Nanobody design against D-ribose pyranase

The target was bacterial D-ribose pyranase: MTETGILNRDIAAELARMGHTDRLLIADAGLAIPDSTRVIDLSLAENVPTAVDVLKELLKHFSVEGIILSQATLDVSPSREREFKACFPPELPCQVVGHPYFRDELTRQVKFAIRTGDFTANSNIILISAGGPRWYCEKS

The starting binder was this nanobody, numbered sequentially rather than by an antibody scheme: QVQLQESGGGLVQPGGSLRLSCAASGSLFDALGLGWYRQPPGKQREWVATINRNGKTYYADSVKGRFAISRDNAKNTVYLQMNDLKPEDTAVYYCNALGRRGTSWGQGTQVTVSS

Computed backbone of the complex, before any changes:
């Protein structure tokens, strides 16, 4: 058996299917996610796991070139906004969008979503898949 | 990569109207969302409105009913019609295109609502 990488087999499989610029959502315990979106539910109990817990683990194995946050996160859970941003270089592109657009449109645009047990309101983040540092460009 | 340029800002009295335009140097057809943001003096940039590629619109509560976002794909242009303007609407307004590969921002246009 493998001893490295993401241990959750469903997440590991979905990450392996992600291409450059594909998106994934890490969602709090309550975000409405359309039935058409693949959801891997990790929620066990209140704040088990948090969205930040899942984010930190994913970033050990997954390259990100940008993030999308809802304005609702900035408005009602600013400490969670700071925790999310602290996981990235300060220059990483961050797009803040209106919550109705995030909830109703962008949740349909992700390759898959991870449901967490996070009870901090609007602890939702979309990750944009990058090529990692081993990629070679002949004209850069 | 799409380059964006805003125009149509200016000084207007409370209750007045302005129409902002955002011209793109590339096709906006594939953008997942086209939007307007604003940065009030001394505050962080905040979302104002978004229009998706199907023409569905989304608005911040503070502007709903007063502002209207629209797009003209033939002209590669996004518009923001701003009616019943209030001093609180004073800001630099930015056009934004949310694409599959990331976002593009314009340079901004100043809107000042003052007596």
């Amino acid at each position: 058996m493998t001893e490295t990488g993401i241990l959750n087999r469903d997440i590991a499989a979905e990450l392996a299917r992600m291409g450059h610029t594909d998106r994934l959502l890490i969602a709090d315990a309550g975000l409405a996610i359309p039935d058409s979106t693949r959801v891997i539910d990790l929620s066990l109990a209140e704040n088990v796991p948090t969205a930040v817990d899942v984010l930190k683990e994913l970033l050990k194995h997954f390259s990100v070139e940008g993030i999308i946050l809802s304005q609702a996160t900035l408005d009602v859970s600013p400490s969670r906004e700071r925790e999310f941003k602290a996981c990235f270089p300060p220059e990483l592109p961050c797009q803040v969008v209106g919550h109705p657009y995030f909830r109703d449109e962008l949740t349909r645009q992700v390759k898959f979503a991870i449901r967490t047990g996070d009870f901090t309101a609007n602890s939702n983040i979309i990750l944009i898949s990058a090529g990692g540092p081993r990629w070679y460009c002949e004209k850069s | 990569q799409v380059q964006l340029q805003e125009s149509g800002g200016g000084l207007v009295q409370p209750g007045g109207s302005l129409r902002l335009s955002c011209a793109a140097s590339g096709s906006l057809f594939d953008a997942l969302g086209l939007g307007w943001y604003r940065q009030p003096p001394g505050k962080q940039r905040e979302w104002v409105a978004t229009i998706n590629r199907n023409g569905k619109t989304y608005y911040a509560d503070s502007v709903k009913g007063r502002f209207a976002i629209s797009r003209d794909n033939a002209k590669n242009t996004v518009y923001l019609q701003m009616n019943d303007l209030k001093p609180e609407d004073t800001a630099v307004y930015y056009c934004n295109a949310l694409g599959r590969r990331g976002t593009s921002w314009g340079q901004g246009t100043q809107v000042t609502v003052s007596s």

All structures and outcomes here were predicted by computation, and none was measured in an assay.

Trial 1 made L98->F in the binder's CDR3, where the leucine had rested against target Y101 and L106. In simulations of the complex, the variant was predicted to bind more favorably than the starting design and became the incumbent. The phenylalanine kept both contacts and also reached target R23, I68, Q95 and V97, although binder N96 lost its hydrogen bond to Q95. The larger ring probably filled space over the target's strands that leucine had left open.

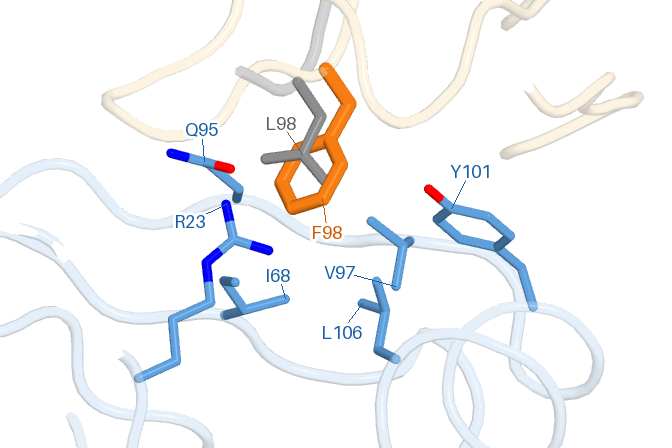
L98->F is shown with the old side chain in gray, the new one in orange, and target R23, I68, Q95, V97, Y101 and L106 in blue. Only one of the repeated predictions is pictured each time, with dashes for its possible hydrogen bonds; the discussion ignores those that don't recur across predictions.

Trial 2 made R101->A in CDR3, replacing an arginine that lay against target T21. The variant's affinity was estimated to be lower than the incumbent's, so the arginine stayed. Alanine only grazed T21, which suggests that shortening the side chain gave up useful contact with nothing to replace it.

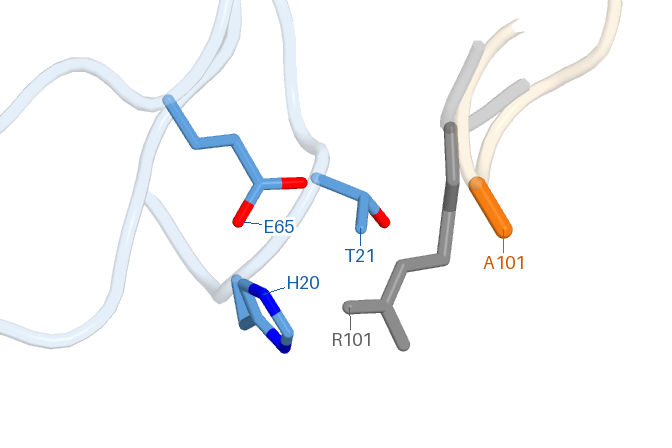
R101->A is shown with target H20, T21 and E65.

Trial 3 made D30->R in CDR1, at an aspartate with no lasting target contact. The modelled interface bound far worse, and the mutation was dropped. The variant could not be placed reliably on the target. The contacts do not explain why this charge reversal cost so much.

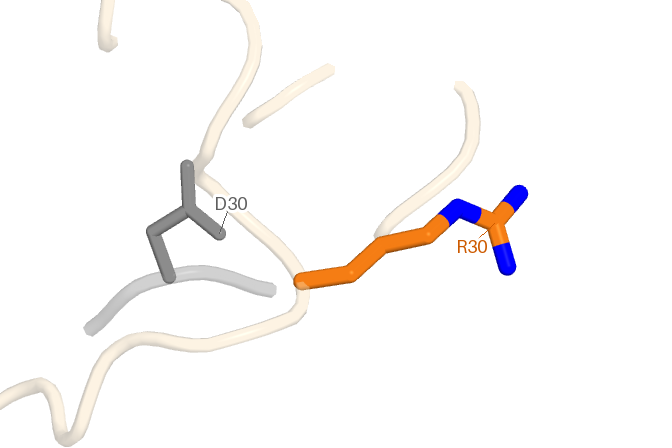
D30->R is overlaid on the incumbent's pose, with no target residue near enough to draw.

Trial 4 combined L32->F + F98->Y + R100->K + T103->Y. In CDR1, L32 had made a backbone hydrogen bond to target Y101. In CDR3, F98 had covered the patch described in trial 1, R100 had formed a salt bridge with target D22, and T103 had touched target Q95. The variant was predicted to bind far less favorably than the incumbent and was set aside. No dependable binding mode emerged. The added bulk may have crowded the interface, but no single mutation could be blamed.

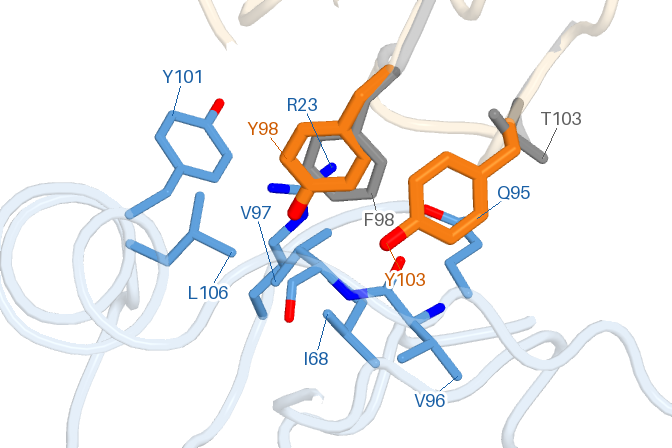
F98->Y and T103->Y are overlaid on the incumbent's pose, with target R23, I68, Q95, V96, V97, Y101 and L106.

Trial 5 made G102->R in CDR3, where the glycine had no consistent contact with the target. Estimated affinity fell below the incumbent's, and the glycine was retained. The arginine found no stable partner either, so it may have restricted the loop without offering anything in return.

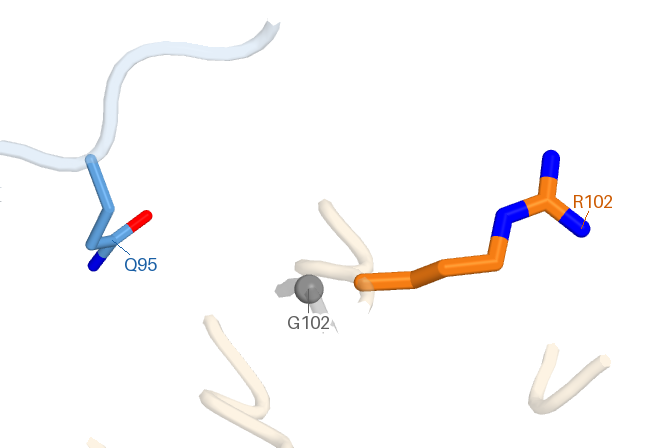
G102->R is shown with target Q95.

Trial 6 combined L32->F + G33->Q + Y58->T + F98->P. Binder L32 and G33 had made backbone hydrogen bonds to target Y101, and F98 had occupied its broad patch. Y58, in CDR2, had leaned on target P100 and Y101 and hydrogen-bonded to E105. The interface was predicted to bind far worse, and none of the mutations was kept. The pose became uncertain. Losing both aromatic rings and constraining the CDR3 backbone are plausible causes, though their effects were not separated.

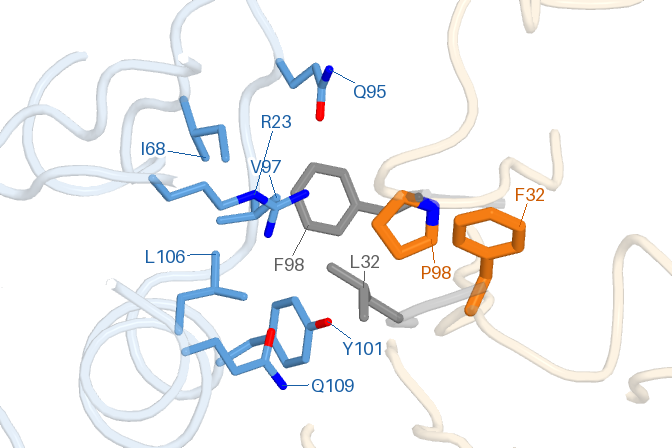
F98->P and L32->F are overlaid on the incumbent's pose, with target R23, I68, Q95, V97, Y101, L106 and Q109.

Trial 7 made F98->G, removing the ring that contacted target R23, I68, Q95, V97, Y101 and L106. In the simulated complex, predicted binding was far less favorable than for the incumbent, so F98 stayed. The variant had no well-defined position on the target. With phenylalanine ahead of leucine and glycine failing to settle, this site appeared to reward a large nonpolar side chain.

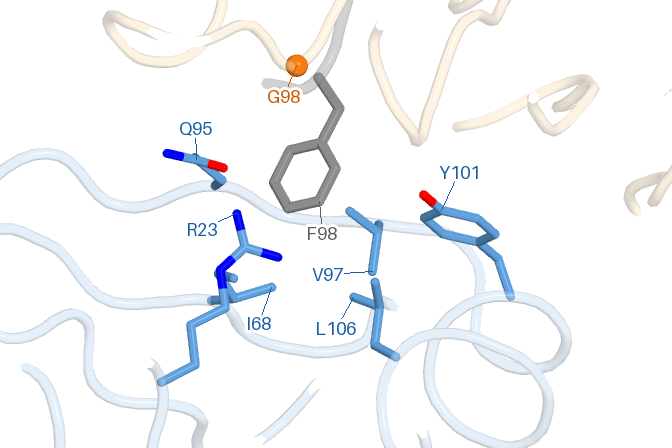
F98->G is overlaid on the incumbent's pose, with target R23, I68, Q95, V97, Y101 and L106.

Trial 8 made Y58->P, at the CDR2 tyrosine that met the target helix bearing P100, Y101 and E105. Affinity was estimated to be far lower than the incumbent's, and the mutation was discarded. No trustworthy complex was obtained. Proline supplies neither an aromatic face nor a hydroxyl, and it may also have distorted the binder's backbone.

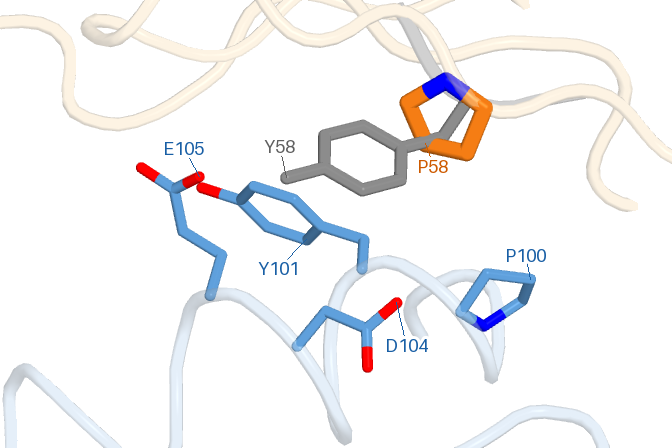
Y58->P is overlaid on the incumbent's pose, with target P100, Y101, D104 and E105.

Trial 9 made Y58->F, keeping the ring that lay on target P100 and Y101 and removing the hydroxyl that bonded to E105. The computed interface bound far worse, and tyrosine was kept. Even this small change left the binder's placement unresolved. The likely lesson is that the hydrogen bond to the glutamate helped anchor the binder, and that a ring alone was insufficient.

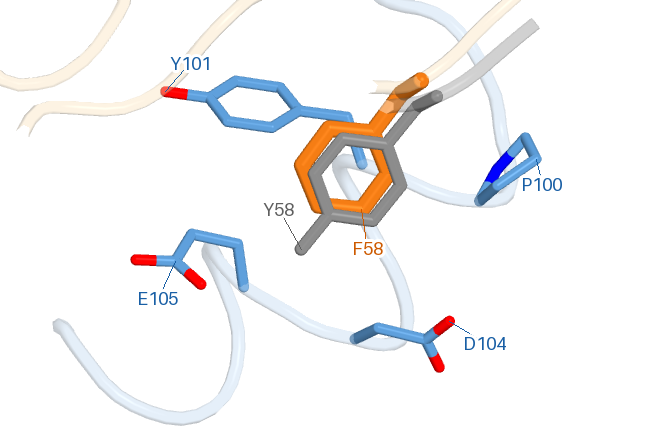
Y58->F is shown with target P100, Y101, D104 and E105.

Trial 10 combined L32->N + T50->N + Y58->A + F98->Y. Each of the old residues had contacted target Y101: L32 through a backbone hydrogen bond, and T50 in CDR2, Y58 and F98 through packing. Simulations predicted that the variant would bind far less favorably, leaving the incumbent in place. It gave no reliable pose. Losing Y58 could have been enough, given trials 8 and 9, so the result said little about the other mutations.

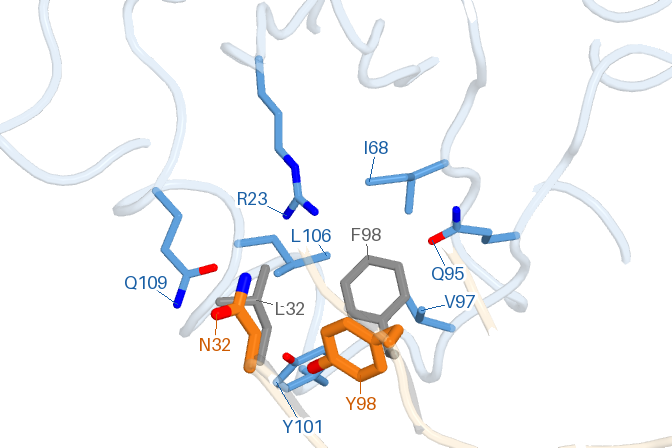
F98->Y and L32->N are overlaid on the incumbent's pose, with target R23, I68, Q95, V97, Y101, L106 and Q109.

Trial 11 combined G33->V + N52->T + R101->A + T103->P. Binder G33 had made a backbone hydrogen bond to target Y101, and N52 in CDR2 had touched and hydrogen-bonded to target E105. Binder R101 and T103 had rested on target T21 and Q95, respectively. The variant's affinity was estimated to be higher than the incumbent's, and all four mutations were carried forward.

V33 and T52 both packed against target Y101, P103 lay on target P93 and Q95, and A101 had no persistent contact. Binder W47 gained a backbone hydrogen bond to target Q71, binder K56 formed a salt bridge with target E105, and binder N96 regained its bond to Q95. In exchange, the backbone bonds from binder L32 to target Y101 and from binder G99 to target R23 disappeared, as did the contact of F98 with target L106. The binder seemed to have reseated, perhaps helped by branched side chains around Y101 and a stiffer CDR3. Credit belonged to the set, which included a mutation, R101->A, that had been unfavorable alone.

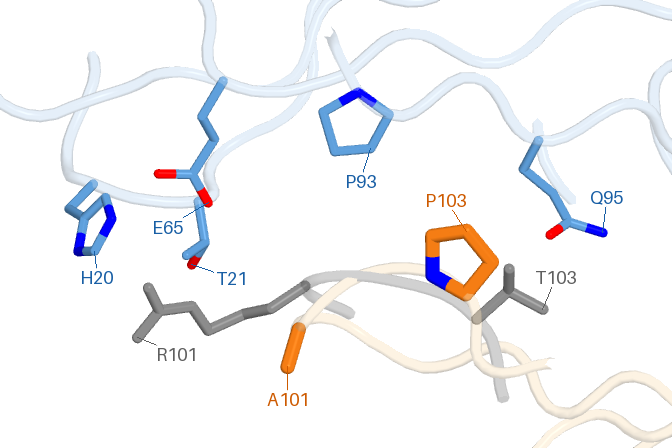
T103->P and R101->A are shown with target H20, T21, E65, P93 and Q95.

Trial 12 made N96->L in CDR3, replacing the amide that hydrogen-bonded to target Q95. The interface was predicted to bind far worse, so N96 stayed. The variant did not dock convincingly. Leucine is similar in size but its side chain cannot hydrogen-bond, which probably made it a poor neighbor for the polar glutamine.

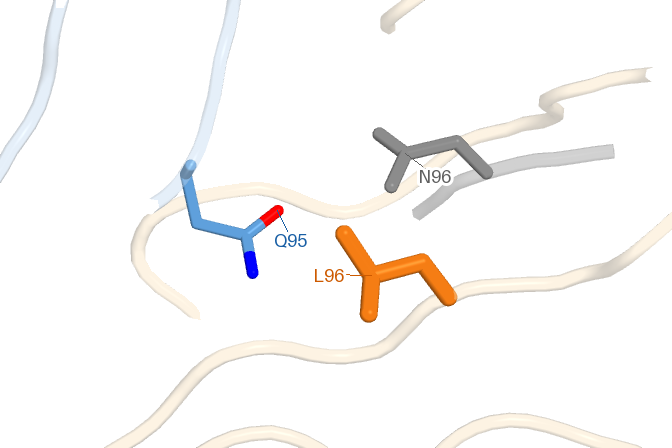
N96->L is shown with target Q95.

Trial 13 made N96->D, exchanging the same partner of target Q95 for a carboxylate. In simulations, the variant was predicted to bind less favorably than the incumbent, and it was not adopted. D96 only brushed Q95. Binder Y37 and R100 lost their respective hydrogen bonds to target Q95 and T21, although F98 regained contact with target V97. Neither aspartate nor leucine offers asparagine's side-chain donor, so both results suggested that the donor mattered, with retained shape and polarity perhaps softening the loss here.

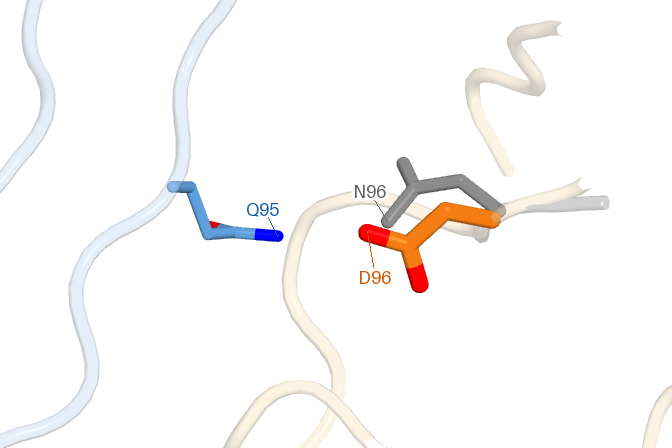
N96->D is shown with target Q95.

Trial 14 made Y58->L, where the tyrosine now packed against target P100, Y101 and E105 and still hydrogen-bonded to E105. Estimated affinity was far below the incumbent's, and Y58 remained. The complex had no dependable arrangement. As with phenylalanine, a purely hydrophobic side chain apparently could not replace a ring carrying a hydroxyl.

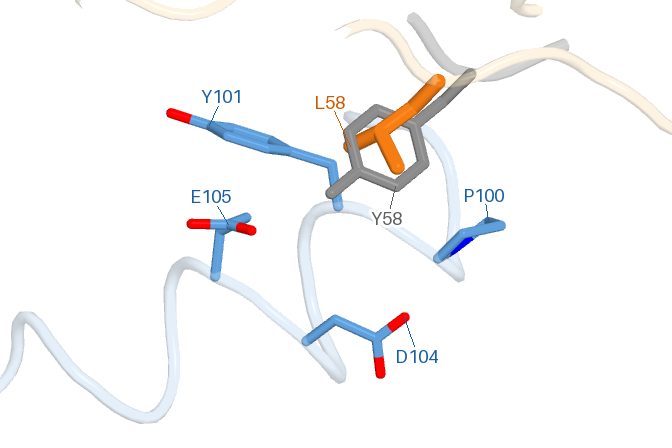
Y58->L is shown with target P100, Y101, D104 and E105.

Trial 15 made P103->E, at the CDR3 proline that sat against target P93 and Q95. The modelled interface bound worse, and proline was retained. Glutamate kept the contact with Q95 but not with P93. The hydrogen bonds from binder Y37 and N96 to target Q95 were lost, along with that from binder R100 to target T21. This spread suggests that proline had held the loop in a useful shape, though the new charge may also have contributed.

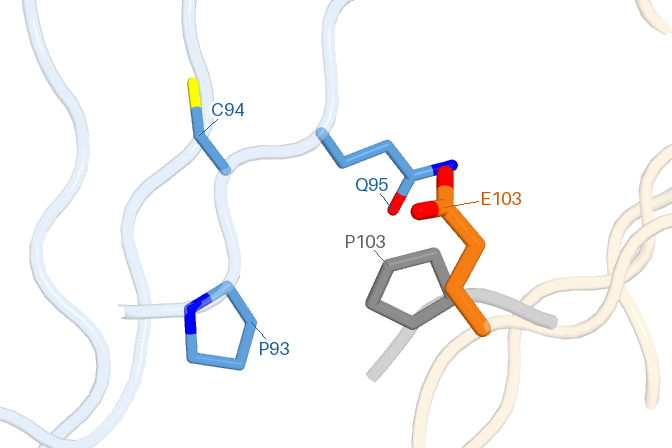
P103->E is shown with target P93, C94 and Q95.

Trial 16 combined V33->Y + Y58->F + F98->L + G99->T. Binder V33 had touched target Y101, and Y58 had engaged target P100, Y101 and E105. Binder F98 had lain against target R23, I68 and Q95, while G99 had just reached R23. The variant was computed to bind far less favorably than the incumbent and was dropped. Its binding mode was uncertain. Phenylalanine at 58 and leucine at 98 had each been the poorer choice earlier, so both were suspects, but their shares could not be assigned.

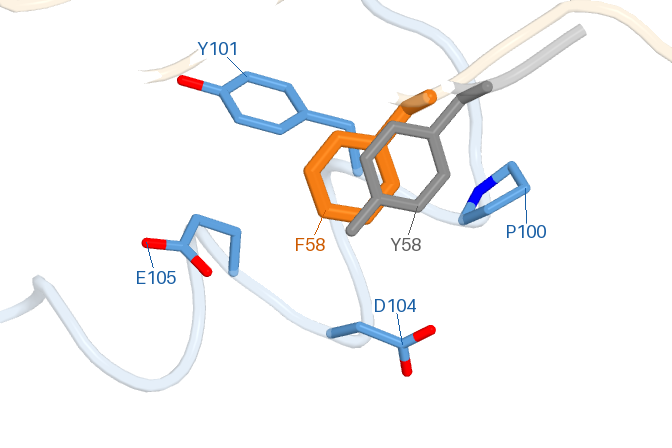
Y58->F is shown with target P100, Y101, D104 and E105.

Trial 17 made G102->R, this time in the loop carrying A101 and P103, where the glycine still lacked a regular target contact. The variant's affinity was estimated to be higher than the incumbent's, and the mutation was kept. R102 settled against target P93. Binder R100 traded its hydrogen bond to target T21 for a salt bridge with target E65, and binder A101 now contacted target E65 and I128. The mutations of trial 11 had probably repositioned the loop, allowing an arginine that found no partner in trial 5 to reach the target.

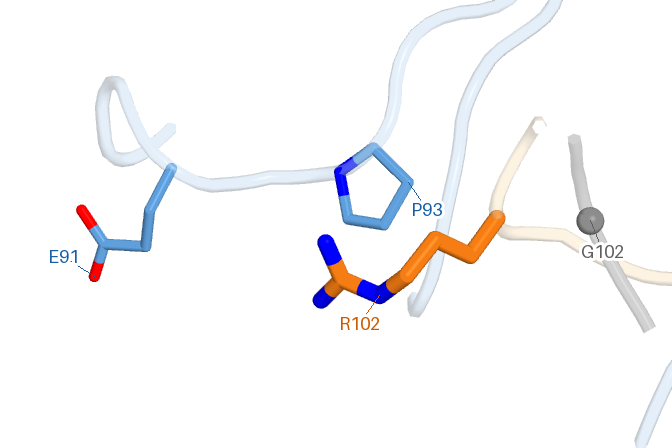
G102->R is shown with target E91 and P93.

The best design overall came from trial 17 and carried G33->V + N52->T + L98->F + R101->A + G102->R + T103->P. It was predicted to bind far better than the starting nanobody, with a confidently modelled interface.

Its sequence was: QVQLQESGGGLVQPGGSLRLSCAASGSLFDALVLGWYRQPPGKQREWVATITRNGKTYYADSVKGRFAISRDNAKNTVYLQMNDLKPEDTAVYYCNAFGRARPSWGQGTQVTVSS

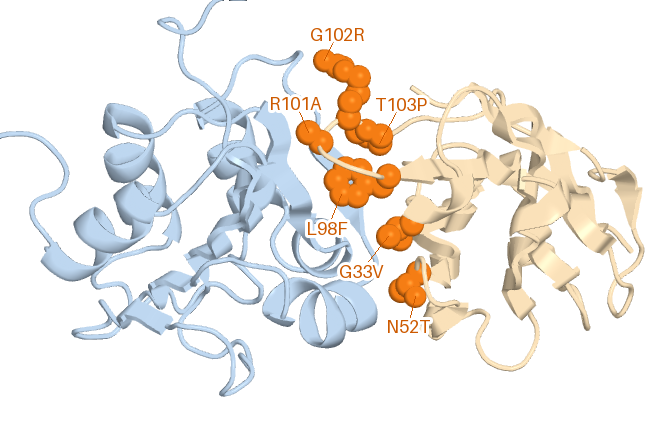
The whole final complex is shown with the target in pale blue, the binder in pale orange, and the side chains that differ from the start as orange spheres.

The predictions favored a binder that held both the target's P100 to E105 helix and its neighboring strands. At the helix, binder position 58 needed tyrosine, apparently for a ring against P100 and Y101 and a hydroxyl toward E105. Compact, branched side chains at binder 33, 50 and 52 surrounded target Y101, and binder K56 paired with E105, though none of these was tested alone. The unchanged framework contributed too, with Y37 on target V96 and W47 on target Q71, G98 and P100.

Over the strands, the predictions favored phenylalanine at binder 98 against target I68 and Q95, asparagine at 96 bonding to Q95, and proline at 103 beside the same glutamine. In the best design, binder R100 paired with target E65, A101 fitted against E65 and I128, and R102 lay on target P93. The changes to avoid were removing the hydroxyl at 58, shrinking 98, losing the amide at 96, and placing glutamate at 103 or arginine at 30. Alanine at 101 and arginine at 102 were each unfavorable alone in the earlier loop, so the predictions supported them only together with the accompanying mutations.